User: The target is a MORN repeat variant from Pontivivens, possibly a single domain of the protein, and the binder is a nanobody. Where do they meet?

Target: MRALILAGLVALPAAAQEGKDIPREEWMERVLGNSIHYSIDGNYIGREFWLPDGRSVRYQTPDGFCQDGRWTEFEGTYCFAWPGSIVCARHVEEADGTLSFPPVDSGGQPLDEAVQQGEIVEGGFTCEPGLTS

Starting nanobody: QVQLVESGGGLVQAGGSLRLSCAASGSTSSIFSMGWYRQAPGKQRDFLAVINNEGETKYADSVKGRFTISRDNAKNTAYLQMNSLKVEDTAVYYCAALVFRSFWRYYWGQGTQVTVSS

The two are predicted to dock like this:
């Protein structure tokens, strides 16, 4: 009887069925000065350089154009200010070690949108101007 | 929720020209760039040209000087002017739109056949 009661109390669900949010300090240590290569269902959708200044990001689309943005974080929600847009996501490490980026609103509530995957790649990148302009 | 329809493909003799069009509809205000790709049978889809909403362009080396991409923002339409066509340009030509809403996403057209005869 006491073992069942303790098992019942200990059976409060952990978030074991979900990946774990990466703490901000760990995320910064892994990503600053490096790039994230993003994909959805194995399809490359671009890369993002996290500048060493700790506030700027640069996104390069698969077609090679770049946009500069700024990021903020509050309680595990990372929001990115791009020209004409603000988007937010969480940074999750799944049980198999893969990185995922569930989209959320600015208050951290889940959005019903595709979840991106990513890989941290050492180093940044530069953006070259177009040849015809 | 962006739909793309290519047109202007067909049969042309080597050395000739074609102009492809890609009309976008739906949530077109979110389009960041429009581009052209091609795929020959048994080969991977190859990048050709891209133009962003500020008019900046990029080209694959294989088509520089022969192909020109342009855009009419009022019509939400991208164009690919193809000059000095070669038999090896024979492929299905695809339009793509890169859209930014919550994240970056490509939308693709159904493709248009271009056949260059010698």
């Amino acid at each position: 009887m006491r073992a069942l009661i303790l098992a019942g109390l200990v059976a409060l669900p952990a978030a074991a069925q979900e990946g774990k949010d990466i703490p901000r300090e760990e995320w910064m240590e892994r990503v600053l000065g490096n790039s994230i290569h993003y994909s959805i269902d194995g399809n490359y959708i671009g890369r993002e350089f996290w500048l060493p200044d700790g506030r700027s990001v640069r996104y390069q689309t698969p077609d090679g154009f770049c946009q500069d943005g700024r990021w903020t974080e509050f309680e595990g929600t990372y929001c990115f200010a791009w020209p004409g847009s603000i988007v937010c996501a969480r940074h999750v490490e799944e049980a198999d070690g893969t990185l995922s980026f569930p989209p959320v609103d600015s208050g951290g509530q889940p959005l019903d949108e595709a979840v991106q995957q990513g890989e941290i790649v050492e180093g940044g990148f530069t953006c070259e101007p177009g040849l015809t302009s | 929720q962006v739909q793309l329809v290519e047109s202007g493909g067909g049969l042309v003799q080597a050395g000739g020209s074609l102009r492809l069009s890609c009309a976008a509809s739906g949530s077109t205000s979110s389009i960041f760039s429009m581009g052209w790709y091609r795929q020959a049978p048994g080969k991977q889809r190859d990048f050709l040209a891209v133009i962003n909403n500020e008019g900046e362009t990029k080209y694959a080396d294989s088509v520089k000087g022969r192909f020109t991409i342009s855009r009419d923002n009022a019509k939400n339409t991208a164009y690919l002017q193809m000059n000095s066509l070669k038999v090896e340009d024979t492929a299905v030509y695809y339009c793509a739109a890169l859209v930014f809403r919550s994240f970056w996403r490509y939308y693709w057209g159904q493709g248009t056949q271009v056949t260059v005869s010698s």

Advisor: The site is a set of target strands and adjoining loops. The nanobody's CDR1 and CDR2 gather around target Asp63 and Phe65, while CDR3 spreads over target Ile40, Tyr59, Thr61 and Val87. Numbering runs sequentially along each chain, with no antibody scheme. All structures and binding effects here are model predictions, and experiments might show something different.

User: Each trial substitutes nanobody residues in the parent, the best design so far. What happens with tryptophan 104 to tyrosine, in CDR3?

Advisor: It is expected to reduce affinity, so the starting design remains the parent. Trp104 lies against target Tyr59, Thr61 and Gln67. The tyrosine variant cannot be placed reliably, which leaves the cause unclear.

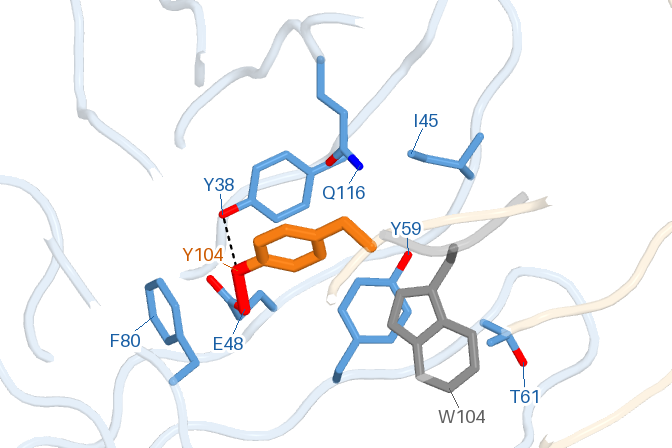
Tryptophan 104 to tyrosine, with the old side chain gray, the new one orange and target residues, including Tyr59 and Thr61, blue. These views use one predicted model apiece and draw its polar contacts as dashes; only those that persist from model to model count as bonds in the text.

User: And asparagine 52 to phenylalanine, in CDR2?

Advisor: Lower affinity is expected, and the substitution is dropped. Asn52 rests on target Phe65. A ring might seem a natural partner there, but the variant has no dependable binding arrangement, perhaps because space is tight.

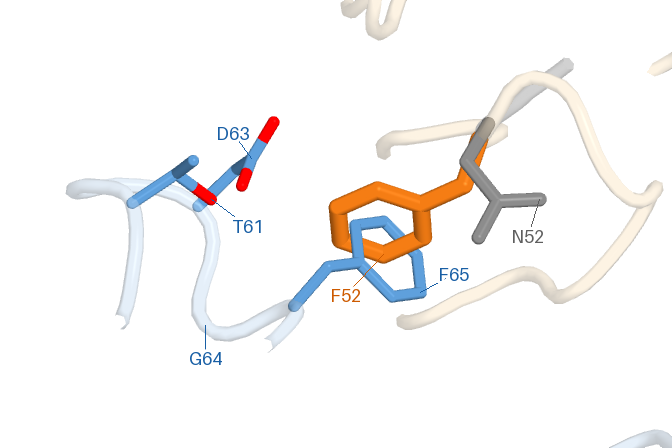
Asparagine 52 to phenylalanine, overlaid on the parent's pose near target Asp63 and Phe65.

User: What about tryptophan 104 to valine?

Advisor: Affinity is expected to stay about the same, so the parent stands. Valine keeps target Tyr59 and trades Thr61 and Gln67 for Ile45, while nanobody Phe100 also reaches target Tyr59. This redistributed hydrophobic packing may make up for the missing rings.

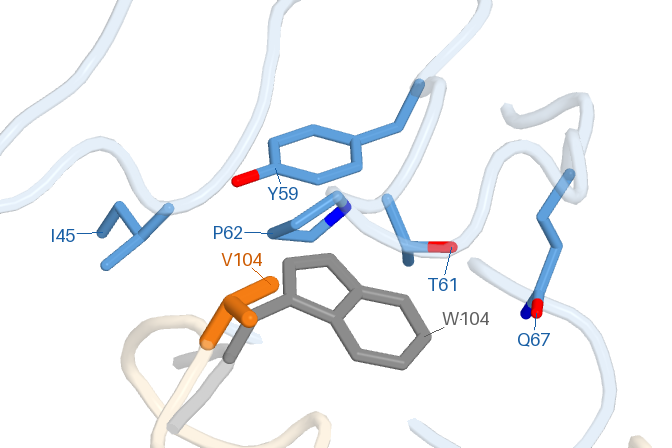
Tryptophan 104 to valine, with target Ile45, Tyr59, Thr61 and Gln67.

User: How does serine 102 to tyrosine, in CDR3, fare?

Advisor: This substitution is expected to enhance affinity and joins the parent. Ser102 hydrogen-bonds to target Glu113, whereas Tyr102 packs against both Glu113 and Leu111. Covering the leucine's nonpolar surface is plausibly worth more than a hydrogen bond that water could replace.

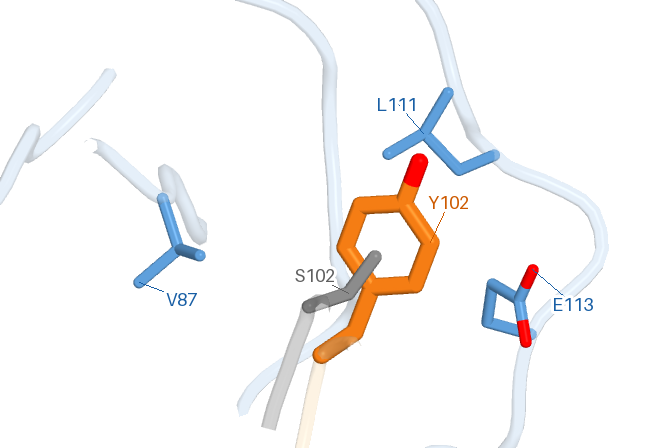
Serine 102 to tyrosine, beside target Leu111 and Glu113.

User: With Tyr102 in place, what does tryptophan 104 to tyrosine do?

Advisor: Here it is expected to enhance affinity, and it is carried forward. Tyr104 retains the packing on target Tyr59 and Thr61, and its hydroxyl offers a polar group where the contact with Gln67 becomes a hydrogen bond. Nanobody Phe103 also gains target Ile45. The earlier trial differs only at position 102, so Tyr102 may seat the loop in a way that suits the smaller ring.

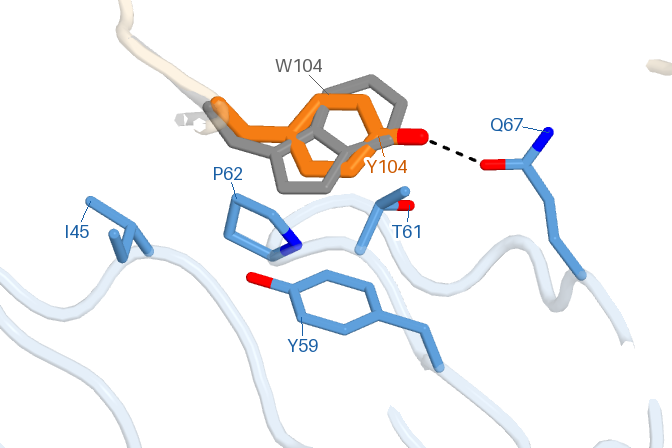
Tryptophan 104 to tyrosine, with target Tyr59, Thr61 and Gln67.

User: What follows from phenylalanine 103 to glycine, in CDR3?

Advisor: It is expected to reduce affinity sharply and is discarded. Phe103 covers a hydrophobic patch of target Ile40, Ile45 and Ala114, while glycine only grazes Ile45 and Gln116. A new hydrogen bond from the nanobody's Tyr102 backbone to target Gln116 apparently cannot repay the lost ring.

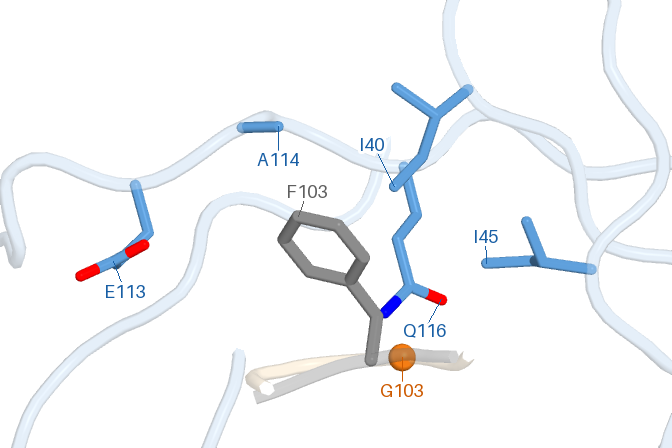
Phenylalanine 103 to glycine, near target Ile40, Ile45 and Ala114.

User: And tyrosine 104 to valine?

Advisor: The expected effect is reduced affinity, so Tyr104 stays. Valine holds on to target Tyr59 but gives up Thr61 and the hydrogen bond to Gln67. Some contacts form elsewhere, but nanobody Leu98, Phe100 and Phe103 lose target Pro62, Val87 and Ile45, respectively. Valine matches tryptophan in the starting design, yet seems to support this version of the loop less well than tyrosine.

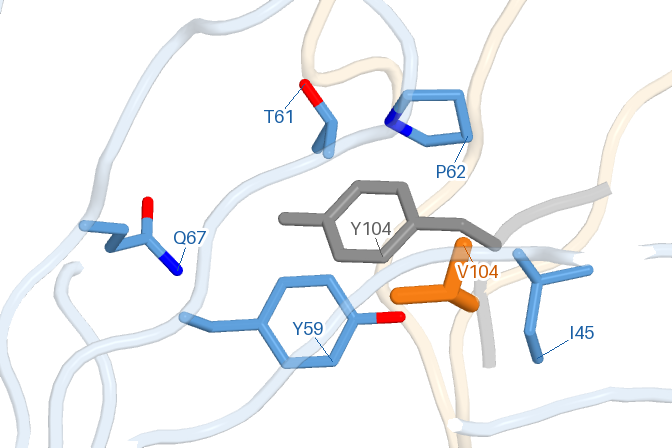
Tyrosine 104 to valine, with target Tyr59, Thr61 and Gln67.

User: What does threonine 57 to methionine, in CDR2, bring?

Advisor: Enhanced affinity is expected, making this the new parent. Thr57 only brushes target Phe65. Met57 lies along the target's C-terminal Leu131, Thr132 and Ser133, with a backbone-to-backbone hydrogen bond to Leu131. Nanobody Glu56 and Tyr59 pick up target Gly130 and Leu131, respectively, so the gain may come from extending the interface onto this tail.

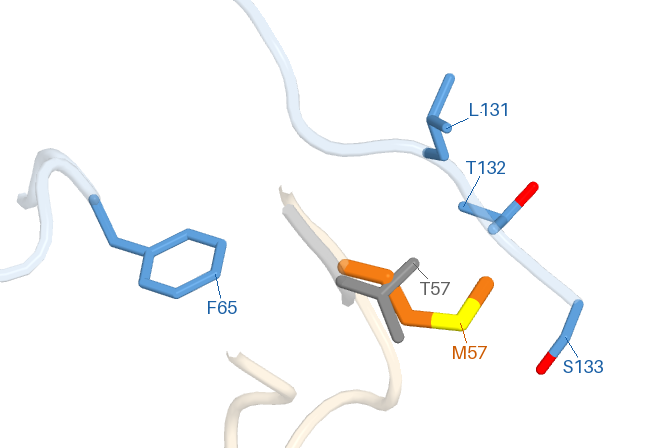
Threonine 57 to methionine, with target Phe65, Leu131, Thr132 and Ser133.

User: How about arginine 101 to isoleucine, in CDR3?

Advisor: No appreciable change in affinity is expected, and Arg101 remains. In this parent the arginine skims target Val87 and Glu113, and isoleucine skims Val87 alone. Neither is closely engaged, which may explain why the charge makes little difference.

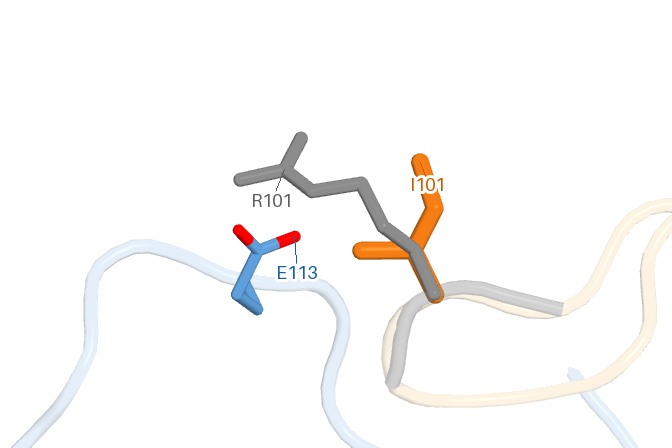
Arginine 101 to isoleucine, near target Glu113.

User: What is the effect of glutamate 56 to asparagine, in CDR2?

Advisor: It is expected to reduce affinity and is not kept. Glu56 touches target Phe65 and Gly130, but the shorter, neutral asparagine reaches only Phe65. Nanobody Met57 also loses its backbone hydrogen bond and its packing on target Leu131 and Thr132, suggesting that glutamate helps hold the tail.

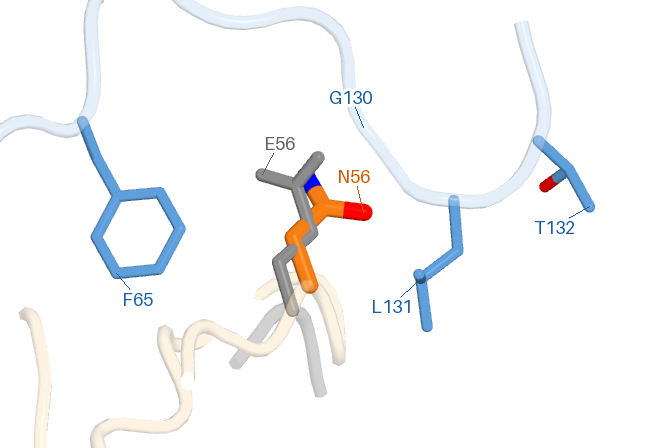
Glutamate 56 to asparagine, with target Phe65, Gly130 and Leu131.

User: And asparagine 52 to histidine?

Advisor: A large reduction in affinity is expected, so Asn52 stays. The asparagine's packing on target Phe65 gives way to a complex too uncertain to interpret. Since phenylalanine also fares badly here, the position may lack room for a ring, whether polar or nonpolar.

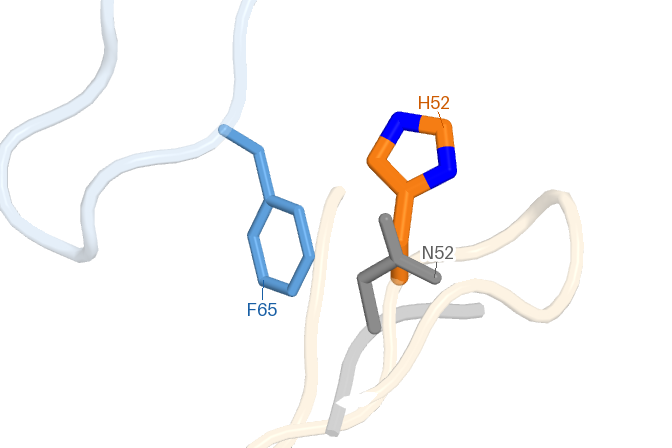
Asparagine 52 to histidine, beside target Phe65.

User: What happens with tyrosine 102 to glycine?

Advisor: That is expected to reduce affinity greatly, and the parent is unchanged. Tyr102 sits on target Leu111, and the glycine variant has no reliable placement. Glycine removes the ring and makes the backbone more flexible, and either could unsettle CDR3.

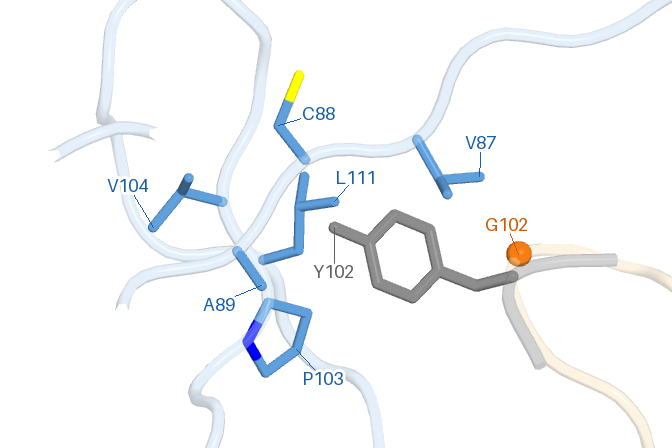
Tyrosine 102 to glycine, overlaid on the parent's pose near target Val87 and Leu111.

User: How does leucine 98 to isoleucine, in CDR3, turn out?

Advisor: Affinity is expected to fall steeply, so leucine is retained. Leu98 nestles against target Thr61 and Pro62, while the isoleucine variant's position on the target is uncertain. The two are equal in size, but isoleucine branches closer to the backbone, which might spoil a snug fit.

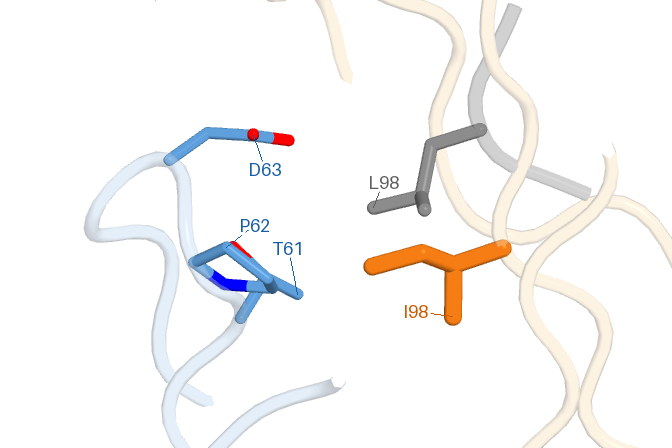
Leucine 98 to isoleucine, with target Thr61, Pro62 and Asp63.

User: What about phenylalanine 100 to leucine, also in CDR3?

Advisor: Strongly reduced affinity is expected, and the substitution is set aside. Phe100 packs against target Val87, whereas leucine makes only a glancing contact with Ser85. Hydrophobicity alone seems insufficient without the ring's reach or flat shape.

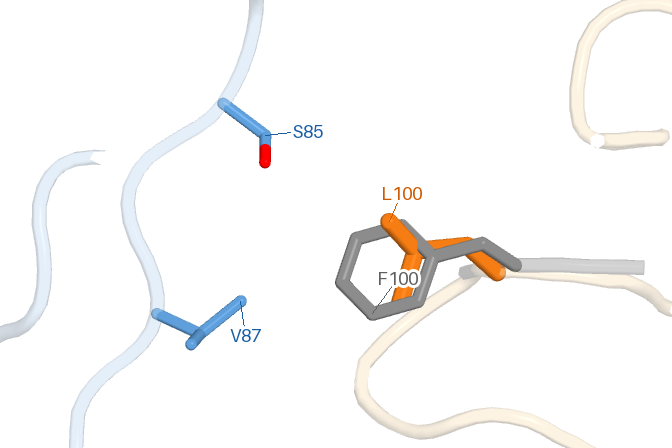
Phenylalanine 100 to leucine, near target Ser85 and Val87.

User: And phenylalanine 100 to histidine?

Advisor: This too is expected to reduce affinity sharply, leaving Phe100 in place. Histidine loses target Val87 and finds no lasting contact instead. Its ring is smaller and more polar, so together these trials suggest a need for a side chain that is both large and nonpolar.

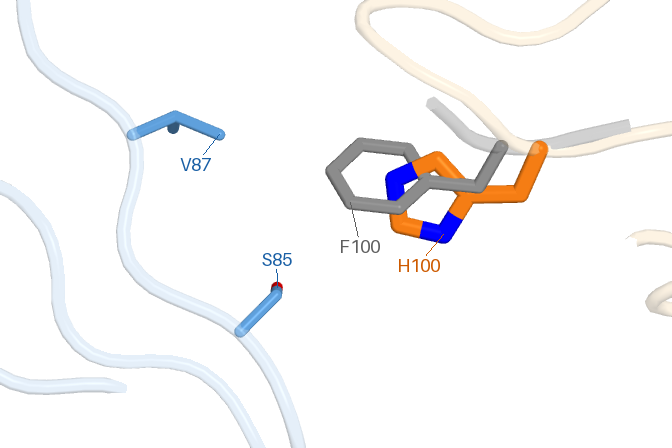
Phenylalanine 100 to histidine, near target Ser85 and Val87.

User: What about phenylalanine 103 to tyrosine together with arginine 105 to glutamate, both in CDR3?

Advisor: The pair is expected to enhance affinity, and both enter the parent. Tyr103 covers target Ile40, Ile45 and Ala114 just as phenylalanine does. Neither arginine nor glutamate at 105 touches the target consistently. The contacts do not explain the gain, and with neither substitution tried alone, it cannot be assigned to the added hydroxyl or the reversed charge.

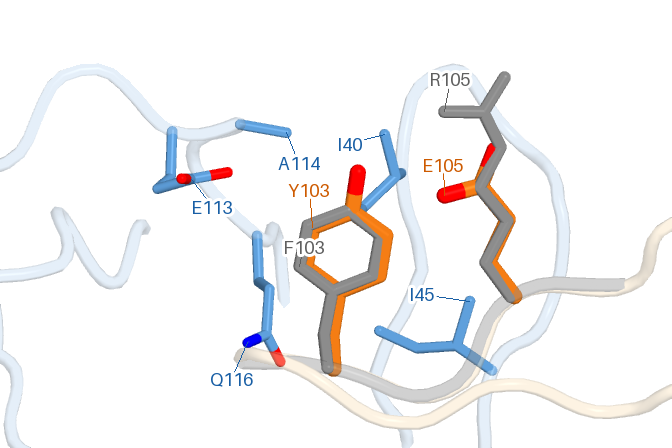
Phenylalanine 103 to tyrosine and arginine 105 to glutamate, with target Ile40, Ile45 and Ala114.

User: What does methionine 57 to threonine do in this parent?

Advisor: Affinity is expected to hold roughly steady, and Met57 stays. Threonine gives up the backbone hydrogen bond and the packing along target Leu131 to Ser133, barely reaching Phe65. Nanobody Lys58, Tyr59 and Leu98 also lose contacts with target Glu128, Leu131 and Asp63, respectively. Given methionine's earlier benefit, the tail may matter less with this CDR3, though the contacts do not show why.

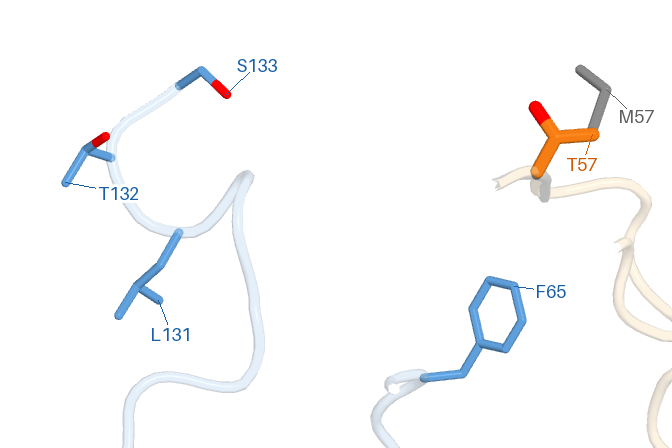
Methionine 57 to threonine, with target Phe65, Leu131, Thr132 and Ser133.

User: And methionine 57 to tyrosine?

Advisor: Similar affinity is expected, so the parent stands. Tyrosine reproduces methionine's packing on target Leu131, Thr132 and Ser133, along with the backbone hydrogen bond, which needs no particular side-chain group. Nanobody Glu56 gains target Thr132, while nanobody Lys58 and Tyr59 lose target Glu128 and Leu131. The position appears tolerant in this parent.

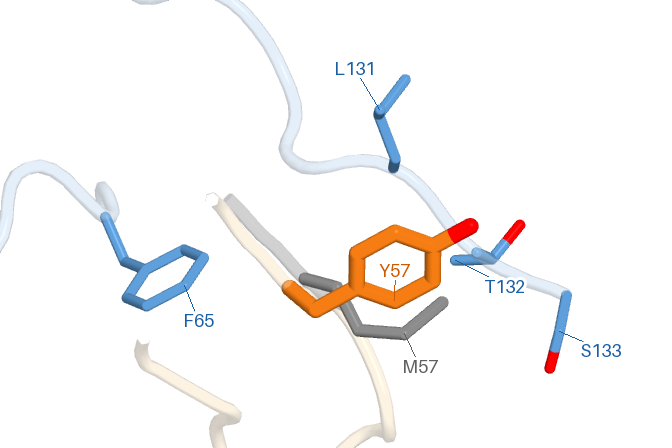
Methionine 57 to tyrosine, along target Leu131, Thr132 and Ser133.

User: Which design is best overall?

Advisor: It is the one carrying Met57, Tyr102, Tyr103, Tyr104 and Glu105. It is expected to enhance affinity greatly over the start, and its modelled interface is confident.

Final nanobody: QVQLVESGGGLVQAGGSLRLSCAASGSTSSIFSMGWYRQAPGKQRDFLAVINNEGEMKYADSVKGRFTISRDNAKNTAYLQMNSLKVEDTAVYYCAALVFRYYYEYYWGQGTQVTVSS

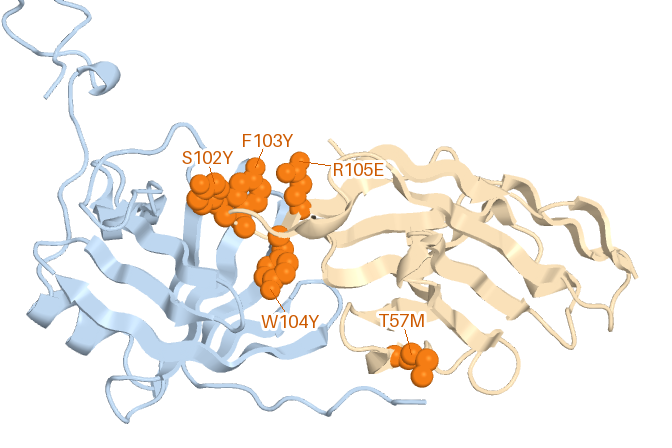
The final complex, with the target pale blue, the nanobody pale orange and side chains that differ from the start as orange spheres.

User: So what does this target want from a binder?

Advisor: The predictions favor an aromatic CDR3 spread across the target's nonpolar patches: Phe100 on target Val87, Tyr102 on Leu111, and a ring at 103 on Ile40, Ile45 and Ala114, with Tyr103 and Glu105 supported only as a pair. Once Tyr102 is present, tyrosine is preferred at 104, against target Tyr59 and Thr61, although its hydrogen bond to Gln67 is absent from the final model. Nanobody Leu98 suits target Thr61 and Pro62.

In CDR2, they favor compact Asn52 on target Phe65 and Glu56 reaching Gly130. Nanobody Ser33 and Tyr106 hydrogen-bond to target Asp63 at both start and finish, but are never varied. Positions 57 and 101 look more forgiving, even though Arg101 forms a salt bridge with target Glu113 in the final model.

The predictions argue against rings at 52, asparagine at 56, isoleucine at 98, leucine or histidine at 100, and glycine at 102 or 103. They also favor judging each substitution in its current parent, since the same change can help in one and hurt in another.